User: The target is a DUF4911 domain-containing protein from a Deltaproteobacteria bacterium.

Target sequence: MRETVTVHVRIPRREIAYFNFLLESYEGLASVSTLDPKEGVLELQVPPELMGELEAFLSGLREEIPLELLEVEPPQAP

Starting antibody Fv: VH: QVQLLQSGAELVRPGASVTLSCKASGYDIKYYFIHWVKQTPVRGLDWIGAFLLGLNYTASNQKVKGRAILTADKSSSTAYMELRSLTSEDSAVYYCTRQEKETGFDVWGTGTTVTVSS VL: DVLMTQTPLSLPVSLGGQASISCRSSQSLLLSSGNNNLEWYLQKPGQSPKLLIYKASNRFSGVPDRFSGSGSGTDFTLKISRVETEDLGVYYCFQNRFLPLTFGGGTKLEIK

Backbone model:
């Protein structure tokens, strides 16, 4: 089991499918699940070594859609 | 022990900029939001913004009108707020504080007093 | 912006008495999870603010059980039983559901 960083973001509900589609095109970057479809809250699990790639992805996406970073959980040792 | 140590008092002229520092110890600043909070006797506590170093993410209050620039440096474990185009309305005590994910602002700095005068 | 309205602005109490502080938000702070994104802070004279209550009703570590938070949605209350001198200062409610994050105007707790 690999250690991951947990990230919560909020996006408009109408953009959830688009977000998932885009993230899936970045093989191995992060897994995504929808925590709150009404509020548009998504949970991402990213390997710590790929935080920079996730930052670039979110930064670029933020130019297209509103995106709030809600919280980050540090990785936990297994 | 988690601590936030803030820089000393600043006396600055209107129109200038000031950079306040907030040195963190006892945890990795990459993974925790640092918030900045302004305090005046009239308005009490006003949230300025937050920065998360690990994702280079900033959220800011529109009331600072983009004049507040939030950054951090991992190697020195220090967060920074640059406040530009100062006016007398910016004279205040400024706190940095850490957001803990399960609770809230669990650790606060001691505050930095900024005085803007001609 | 979410407006946070605290009452009263000044609250004189006797030592050992009870205090009750109200906080009302202009929008609901209740998440679909059932949590309320409402926190209470105390700032003692000459000190930085300190976290007392998070998620409307949970006491932060080290906070005595004479502090209790309650409420949901838009109406919240902080109660302090058996008030001690160390409880004196300004109490702020705070919402972290909507940007920009906002504090209440504060309630000064003081001895009669």
């Amino acid at each position: 089991m690999r250690e991951t960083v947990t990230v919560h973001v909020r996006i408009p509900r109408r953009e959830i499918a688009y977000f998932n589609f885009l993230l899936e095109s970045y093989e191995g970057l992060a897994s995504v699940s929808t925590l709150d479809p009404k509020e548009g809250v998504l949970e991402l699990q990213v390997p710590p070594e790929l935080m920079g790639e996730l930052e670039a992805f979110l930064s670029g996406l933020r130019e297209e859609i509103p995106l709030e970073l809600l919280e980050v959980e540090p990785p936990q040792a297994p | 022990q988690v601590q936030l140590l803030q820089s000393g008092a600043e006396l600055v002229r209107p129109g200038a900029s000031v950079t306040l520092s907030c040195k963190a110890s006892g945890y990795d600043i990459k993974y925790y939001f640092i918030h900045w909070v302004k305090q005046t006797p009239v308005r009490g506590l006003d949230w300025i913004g937050a920065f998360l170093l690990g994702l280079n993410y900033t959220a800011s209050n529109q009331k600072v009108k983009g004049r507040a620039i939030l950054t951090a440096d991992k190697s020195s474990s220090t967060a920074y707020m640059e406040l530009r185009s100062l006016t007398s309305e910016d004279s205040a005590v400024y706190y940095c504080t850490r957001q803990e994910k399960e609770t809230g602002f669990d650790v606060w700095g001691t505050g930095t007093t900024v005085t803007v005068s001609s | 912006d979410v407006l946070m309205t605290q009452t009263p602005l000044s609250l004189p109490v006797s030592l050992g008495g009870q205090a009750s502080i109200s906080c009302r938000s202009s929008q609901s702070l209740l998440l679909s999870s059932g949590n309320n994104n409402l926190e209470w802070y105390l700032q003692k004279p000459g000190q930085s603010p300190k976290l007392l209550i998070y998620k409307a009703s949970n006491r932060f570590s080290g906070v005595p059980d004479r502090f209790s938070g309650s409420g949901s949605g838009t109406d919240f209350t902080l109660k302090i039983s058996r008030v001690e001198t160390e409880d004196l200062g300004v109490y702020y409610c705070f919402q972290n559901r909507f940007l920009p994050l906002t504090f209440g105007g504060g309630t000064k707790l003081e001895i009669k």

Model: All structures and binding outcomes here are computational estimates, not measurements.

User: Numbering runs sequentially along each chain, with H: for heavy, L: for light and no prefix for the target. H:F33 rests against L69. What does H:F33E do?

Model: It is predicted to be very harmful, and no reliable binding pose emerges. A charged carboxylate probably suits the nonpolar L69 poorly.

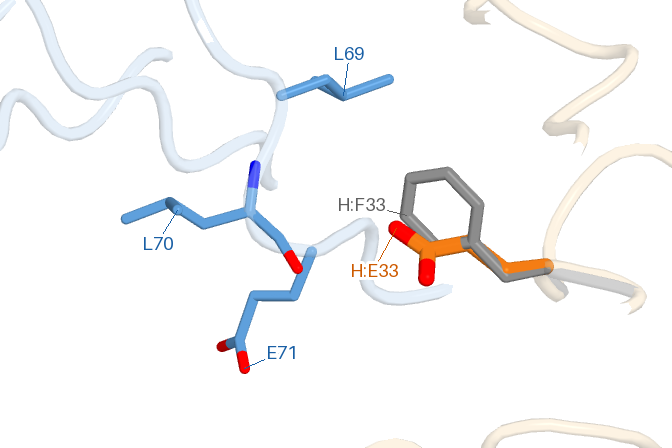
H:F33E overlaid on the earlier pose near L69, L70 and E71, with the old side chain gray, the new one orange and target residues blue. In every panel, a dashed line is a polar contact in that particular model; some don't hold up in repeat predictions, and the text doesn't count them.

User: And removing that side chain with H:F33G?

Model: Expect a much weaker binder than the starting design. Its placement is uncertain, but glycine adds no charge, so losing the nonpolar contact seems damaging in itself.

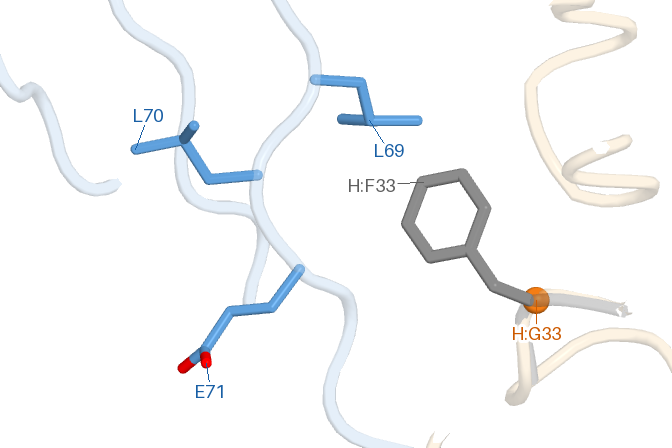
H:F33G on the earlier pose, beside L69, L70 and E71.

User: H:Y31 touches V5, P74 and P75, while L:S32 hydrogen-bonds to D36. H:Y57 lies against R62, E68 and L69, hydrogen-bonding to the L69 backbone. What about H:Y31F/H:Y57I/L:S32N?

Model: Together they are predicted to be very harmful. The model cannot place the antibody reliably, and this design alone cannot separate the three effects.

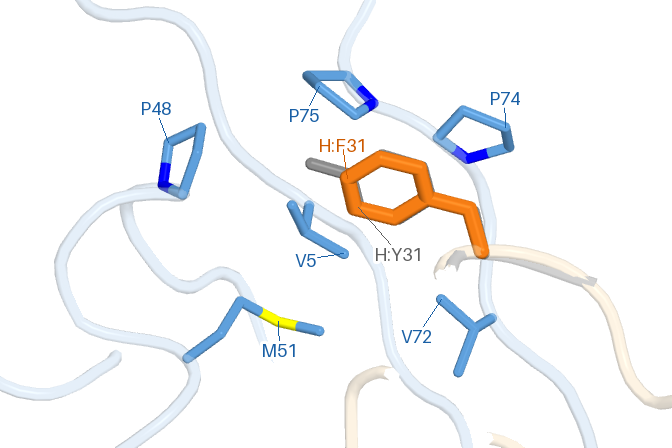
H:Y31F on the earlier pose, near V5, P74 and P75.

User: What if H:Y57I comes alone?

Model: A far weaker binder is again expected, with no dependable pose. Isoleucine lacks tyrosine's ring and hydroxyl, probably sacrificing both the packing and the hydrogen bond. That could suffice to explain the previous design.

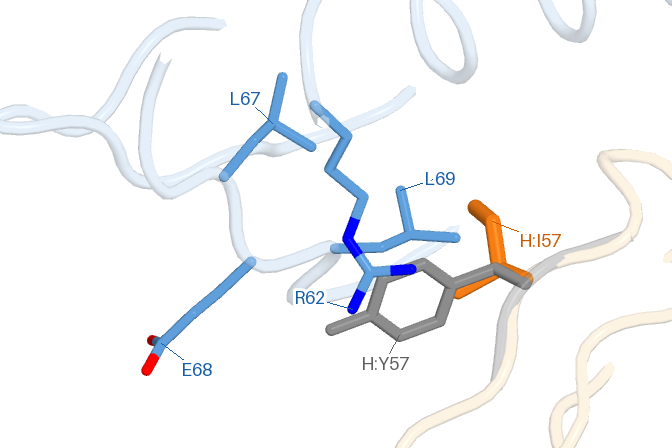
H:Y57I on the earlier pose, by R62, E68 and L69.

User: H:K101 contacts E71 and forms a salt bridge with E73. How does H:K101A fare?

Model: The mutation is predicted to be severely harmful. New contacts cannot be assigned, but alanine is probably too short to cover this target strand.

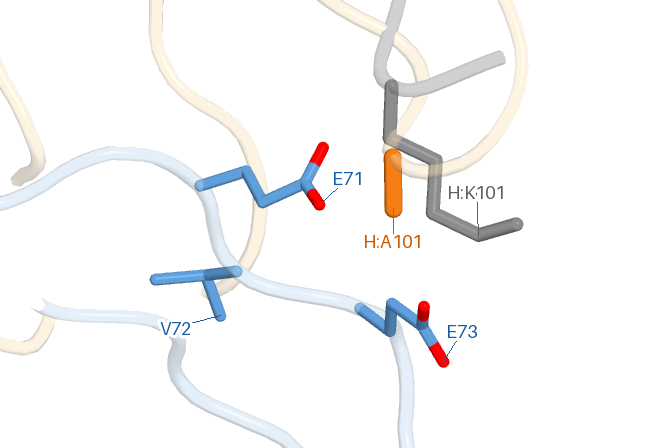
H:K101A beside E71, V72 and E73.

User: H:F33M/H:G54H changes the L69 contact and a glycine that grazes M51. What happens?

Model: This should be a much weaker binder, according to the prediction, and its pose is unresolved. Methionine may fit L69 less well, or histidine may crowd M51.

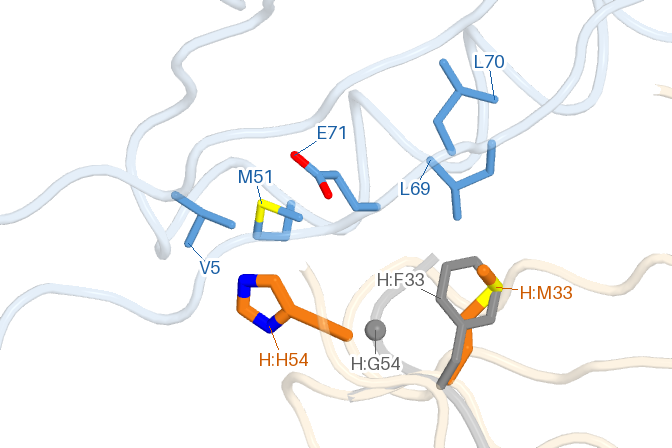
H:F33M/H:G54H with V5, M51 and L69.

User: H:L52 sits against L69 and V72. L:R97 has a backbone hydrogen bond to R10 and a salt bridge with E39. What of H:L52N/L:R97F?

Model: The pair is predicted to be very harmful, leaving no trustworthy pose. A polar asparagine may suit that hydrophobic patch poorly, and phenylalanine cannot keep the salt bridge, but neither effect is isolated.

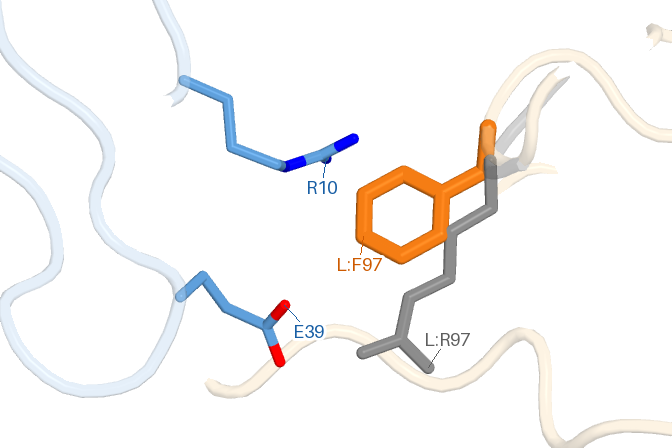
L:R97F on the earlier pose, next to R10 and E39.

User: H:Y32 touches P74. What about H:Y32M/H:G54S/H:Y57W, which also alters the neighbors of M51 and R62?

Model: A much weaker binder is expected. Without a settled pose the cause is unclear, though tryptophan may not reproduce the hydrogen bond of H:Y57.

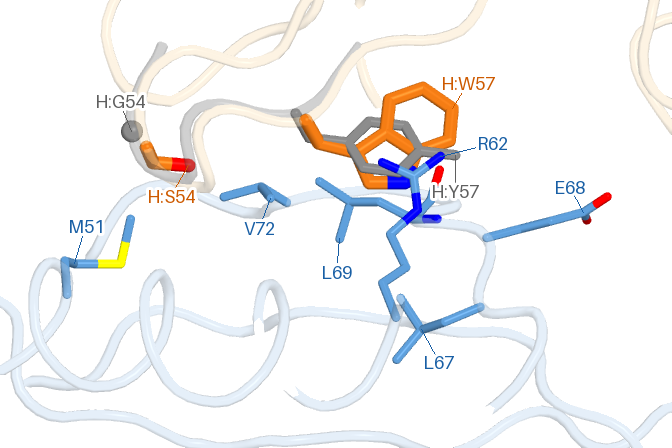
H:Y57W/H:G54S on the earlier pose, around M51, R62 and L69.

User: How about H:G54R/L:S32G, at the glycine near M51 and the serine bonded to D36?

Model: These are predicted to be strongly harmful, and the contacts become uncertain. Arginine may need too much room, while glycine removes a hydroxyl suited to D36.

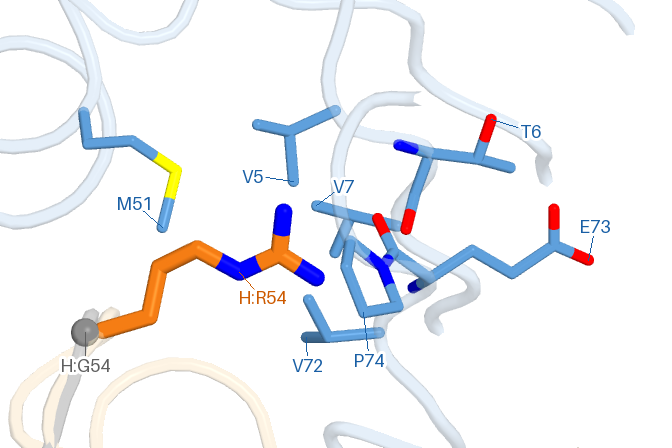
H:G54R on the earlier pose, near V5, V7, M51 and V72.

User: H:L52E/H:Y57D/H:K101L replaces two residues touching L69 and the lysine paired with E73. What is the result?

Model: It is expected to be a far weaker binder, with no clear binding arrangement. Two added carboxylates probably sit badly around L69, whose neighbors include the acidic E68 and E71.

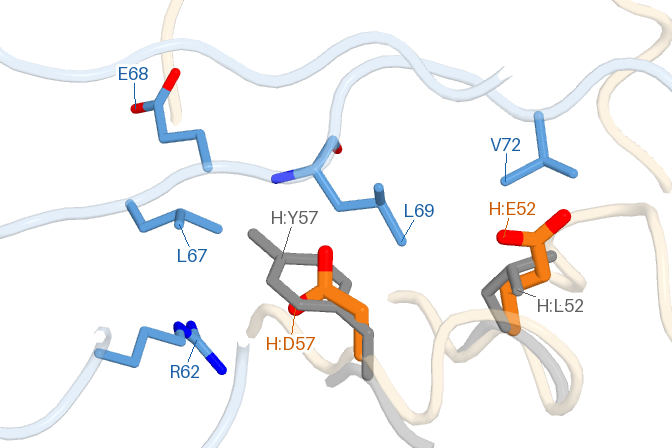
H:Y57D/H:L52E on the earlier pose, with R62, E68, L69 and V72.

User: H:F33Y/H:G104Y/L:S33N changes the ring on L69 and two residues without steady target contacts. How does it compare?

Model: The combination is predicted to be harmful, though less so than the earlier ones. H:Y33 still touches L69 and adds hydrogen bonds to the L69 and L70 backbones, while the other two gain no steady contact. Elsewhere, H:Y31 reaches M51 and L:R97 loses its bond to R10. These contacts do not clearly explain the decline.

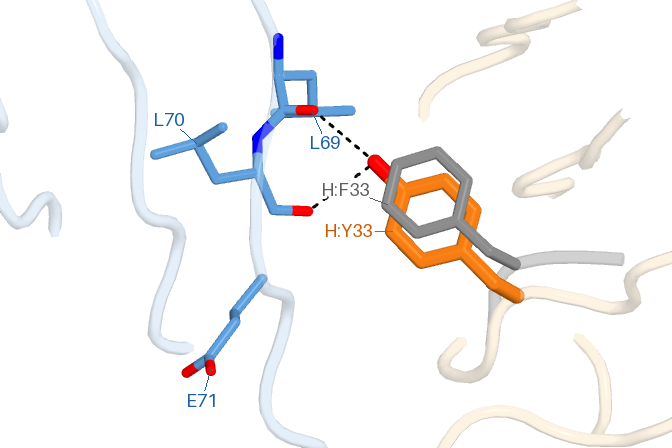
H:F33Y alongside L69, L70 and E71.

User: H:E102 has no lasting contact with the target. What does H:E102G do?

Model: It is predicted to be helpful, and this becomes the best design so far. H:G102 only brushes E71. Removing a negative charge near E71 and E73 may ease repulsion, or glycine may let the loop settle differently.

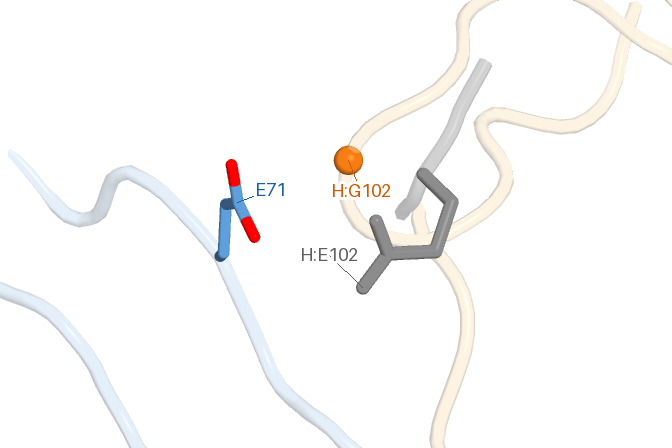
H:E102G near E71.

User: Keeping H:E102G, what about H:G54Y/L:R97A, at the glycine by M51 and the arginine bonded to R10 and E39?

Model: Expect a much weaker binder than the best design so far. The pose is unreliable; tyrosine's bulk, the loss of arginine's side chain, or both could be responsible.

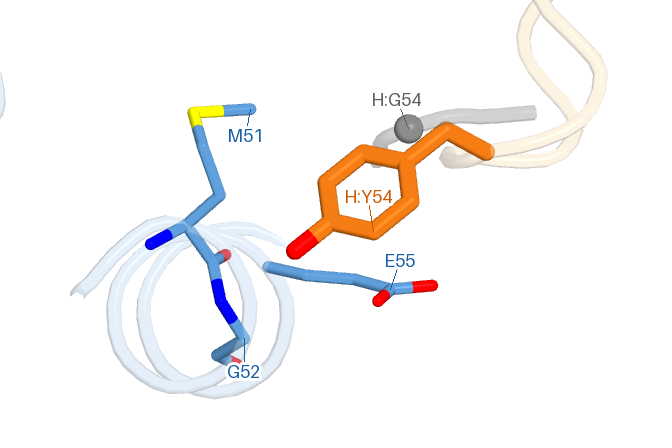
H:G54Y with M51, G52 and E55.

User: H:L55 nestles among V7, M51, L54, E55 and L69. H:K101 now simply touches E71 and E73, and L:L99 meets E68. What follows from H:L55W/H:K101N/L:L99H?

Model: The set is predicted to be very harmful and yields no credible pose. Tryptophan may overfill the largely hydrophobic pocket, although the other mutations could contribute.

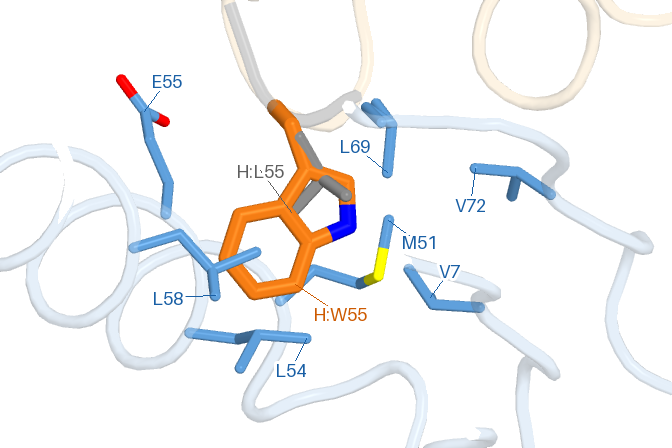
H:L55W on the earlier pose, among V7, M51, L54, E55 and L69.

User: And H:F33W/H:Y57W, replacing both rings that touch L69?

Model: A far weaker binder is expected. Its contacts cannot be determined, but two larger rings may not fit around L69.

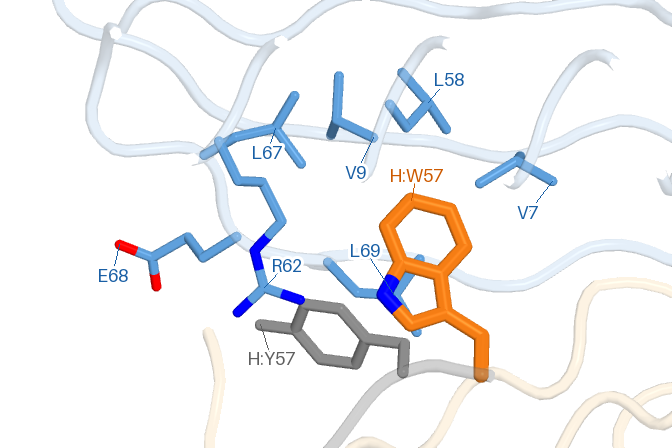
H:Y57W near L58, R62, E68 and L69.

User: H:K101F/L:N96S/L:L101Y replaces the lysine on E71 and E73, plus two residues lacking steady contacts. How does that fare?

Model: It is expected to be a stronger binder, so all three mutations carry forward. H:F101 spreads across T6, H8, E71, V72 and E73, while L:S96 and L:Y101 still make no steady contact. A ring spanning two strands is a plausible reason, but the light-chain mutations may help indirectly.

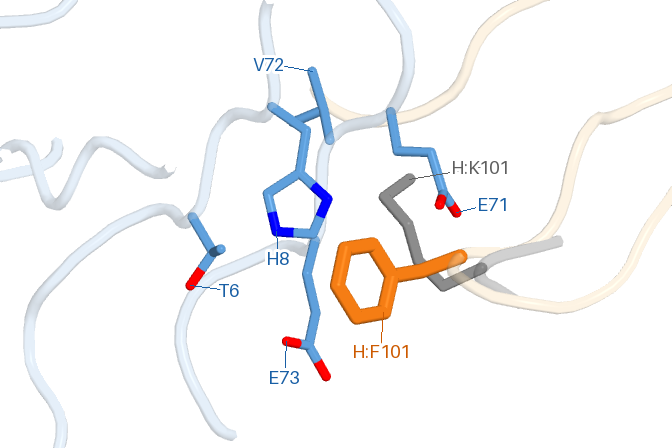
H:K101F with T6, H8, E71, V72 and E73.

User: From there, what about H:F33L/L:R97F, at the ring on L69 and the arginine bonded to R10 and E39?

Model: The pair is predicted to be helpful and is kept. H:L33 preserves the L69 contact, and L:F97 trades the polar bonds for packing against R10, E39, V41 and L70. L:S32 engages D36 more closely and L:F98 reaches R10, while H:N56 loses a hydrogen bond to E55. Broader light-chain packing may explain the gain, though neither mutation is isolated. It also casts suspicion on H:L52N in the earlier pairing with L:R97F, albeit in a different background.

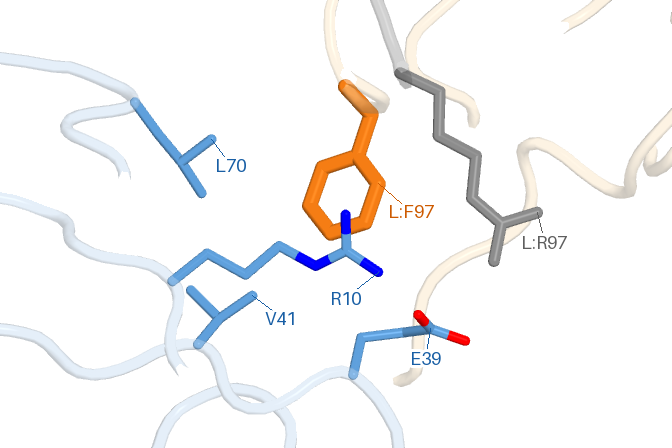
L:R97F with R10, E39, V41 and L70.

User: Which design is best overall?

Model: That last one, carrying H:F33L/H:K101F/H:E102G/L:N96S/L:R97F/L:L101Y. It is expected to be a much stronger binder than the start, with a confidently modelled interface.

Final sequence: VH: QVQLLQSGAELVRPGASVTLSCKASGYDIKYYLIHWVKQTPVRGLDWIGAFLLGLNYTASNQKVKGRAILTADKSSSTAYMELRSLTSEDSAVYYCTRQEFGTGFDVWGTGTTVTVSS VL: DVLMTQTPLSLPVSLGGQASISCRSSQSLLLSSGNNNLEWYLQKPGQSPKLLIYKASNRFSGVPDRFSGSGSGTDFTLKISRVETEDLGVYYCFQSFFLPYTFGGGTKLEIK

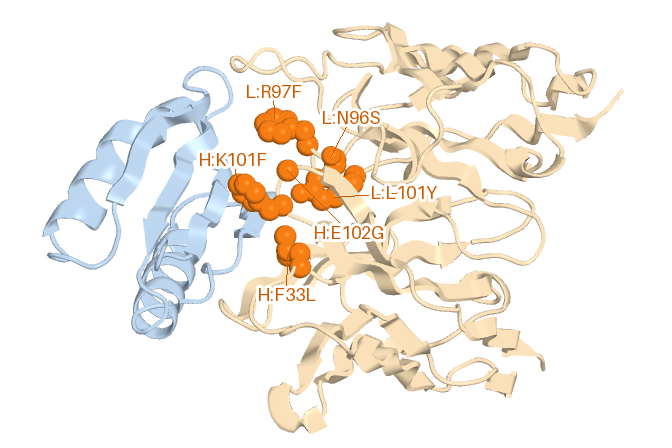
The final complex, with the target pale blue, the binder pale orange and mutated side chains as orange spheres.

User: What does this target want from a binder?

Model: The predictions favor nonpolar cover around L69: leucine or phenylalanine at H:33, leucines at H:52 and H:55, and tyrosine at H:57 to bond with the backbone. H:Y31 and H:Y32 cover P74, and L:S32 pairs with D36. Phenylalanines at H:101 and L:97 appear to extend the packing, though both were favored only in combinations, and glycine is preferred over glutamate at H:102.

They argue against glutamate or glycine at H:33, isoleucine at H:57 and alanine at H:101. Less certainly, since these changes never came alone, they disfavor replacing H:G54, making H:52 polar, or putting tryptophan at H:33, H:55 or H:57.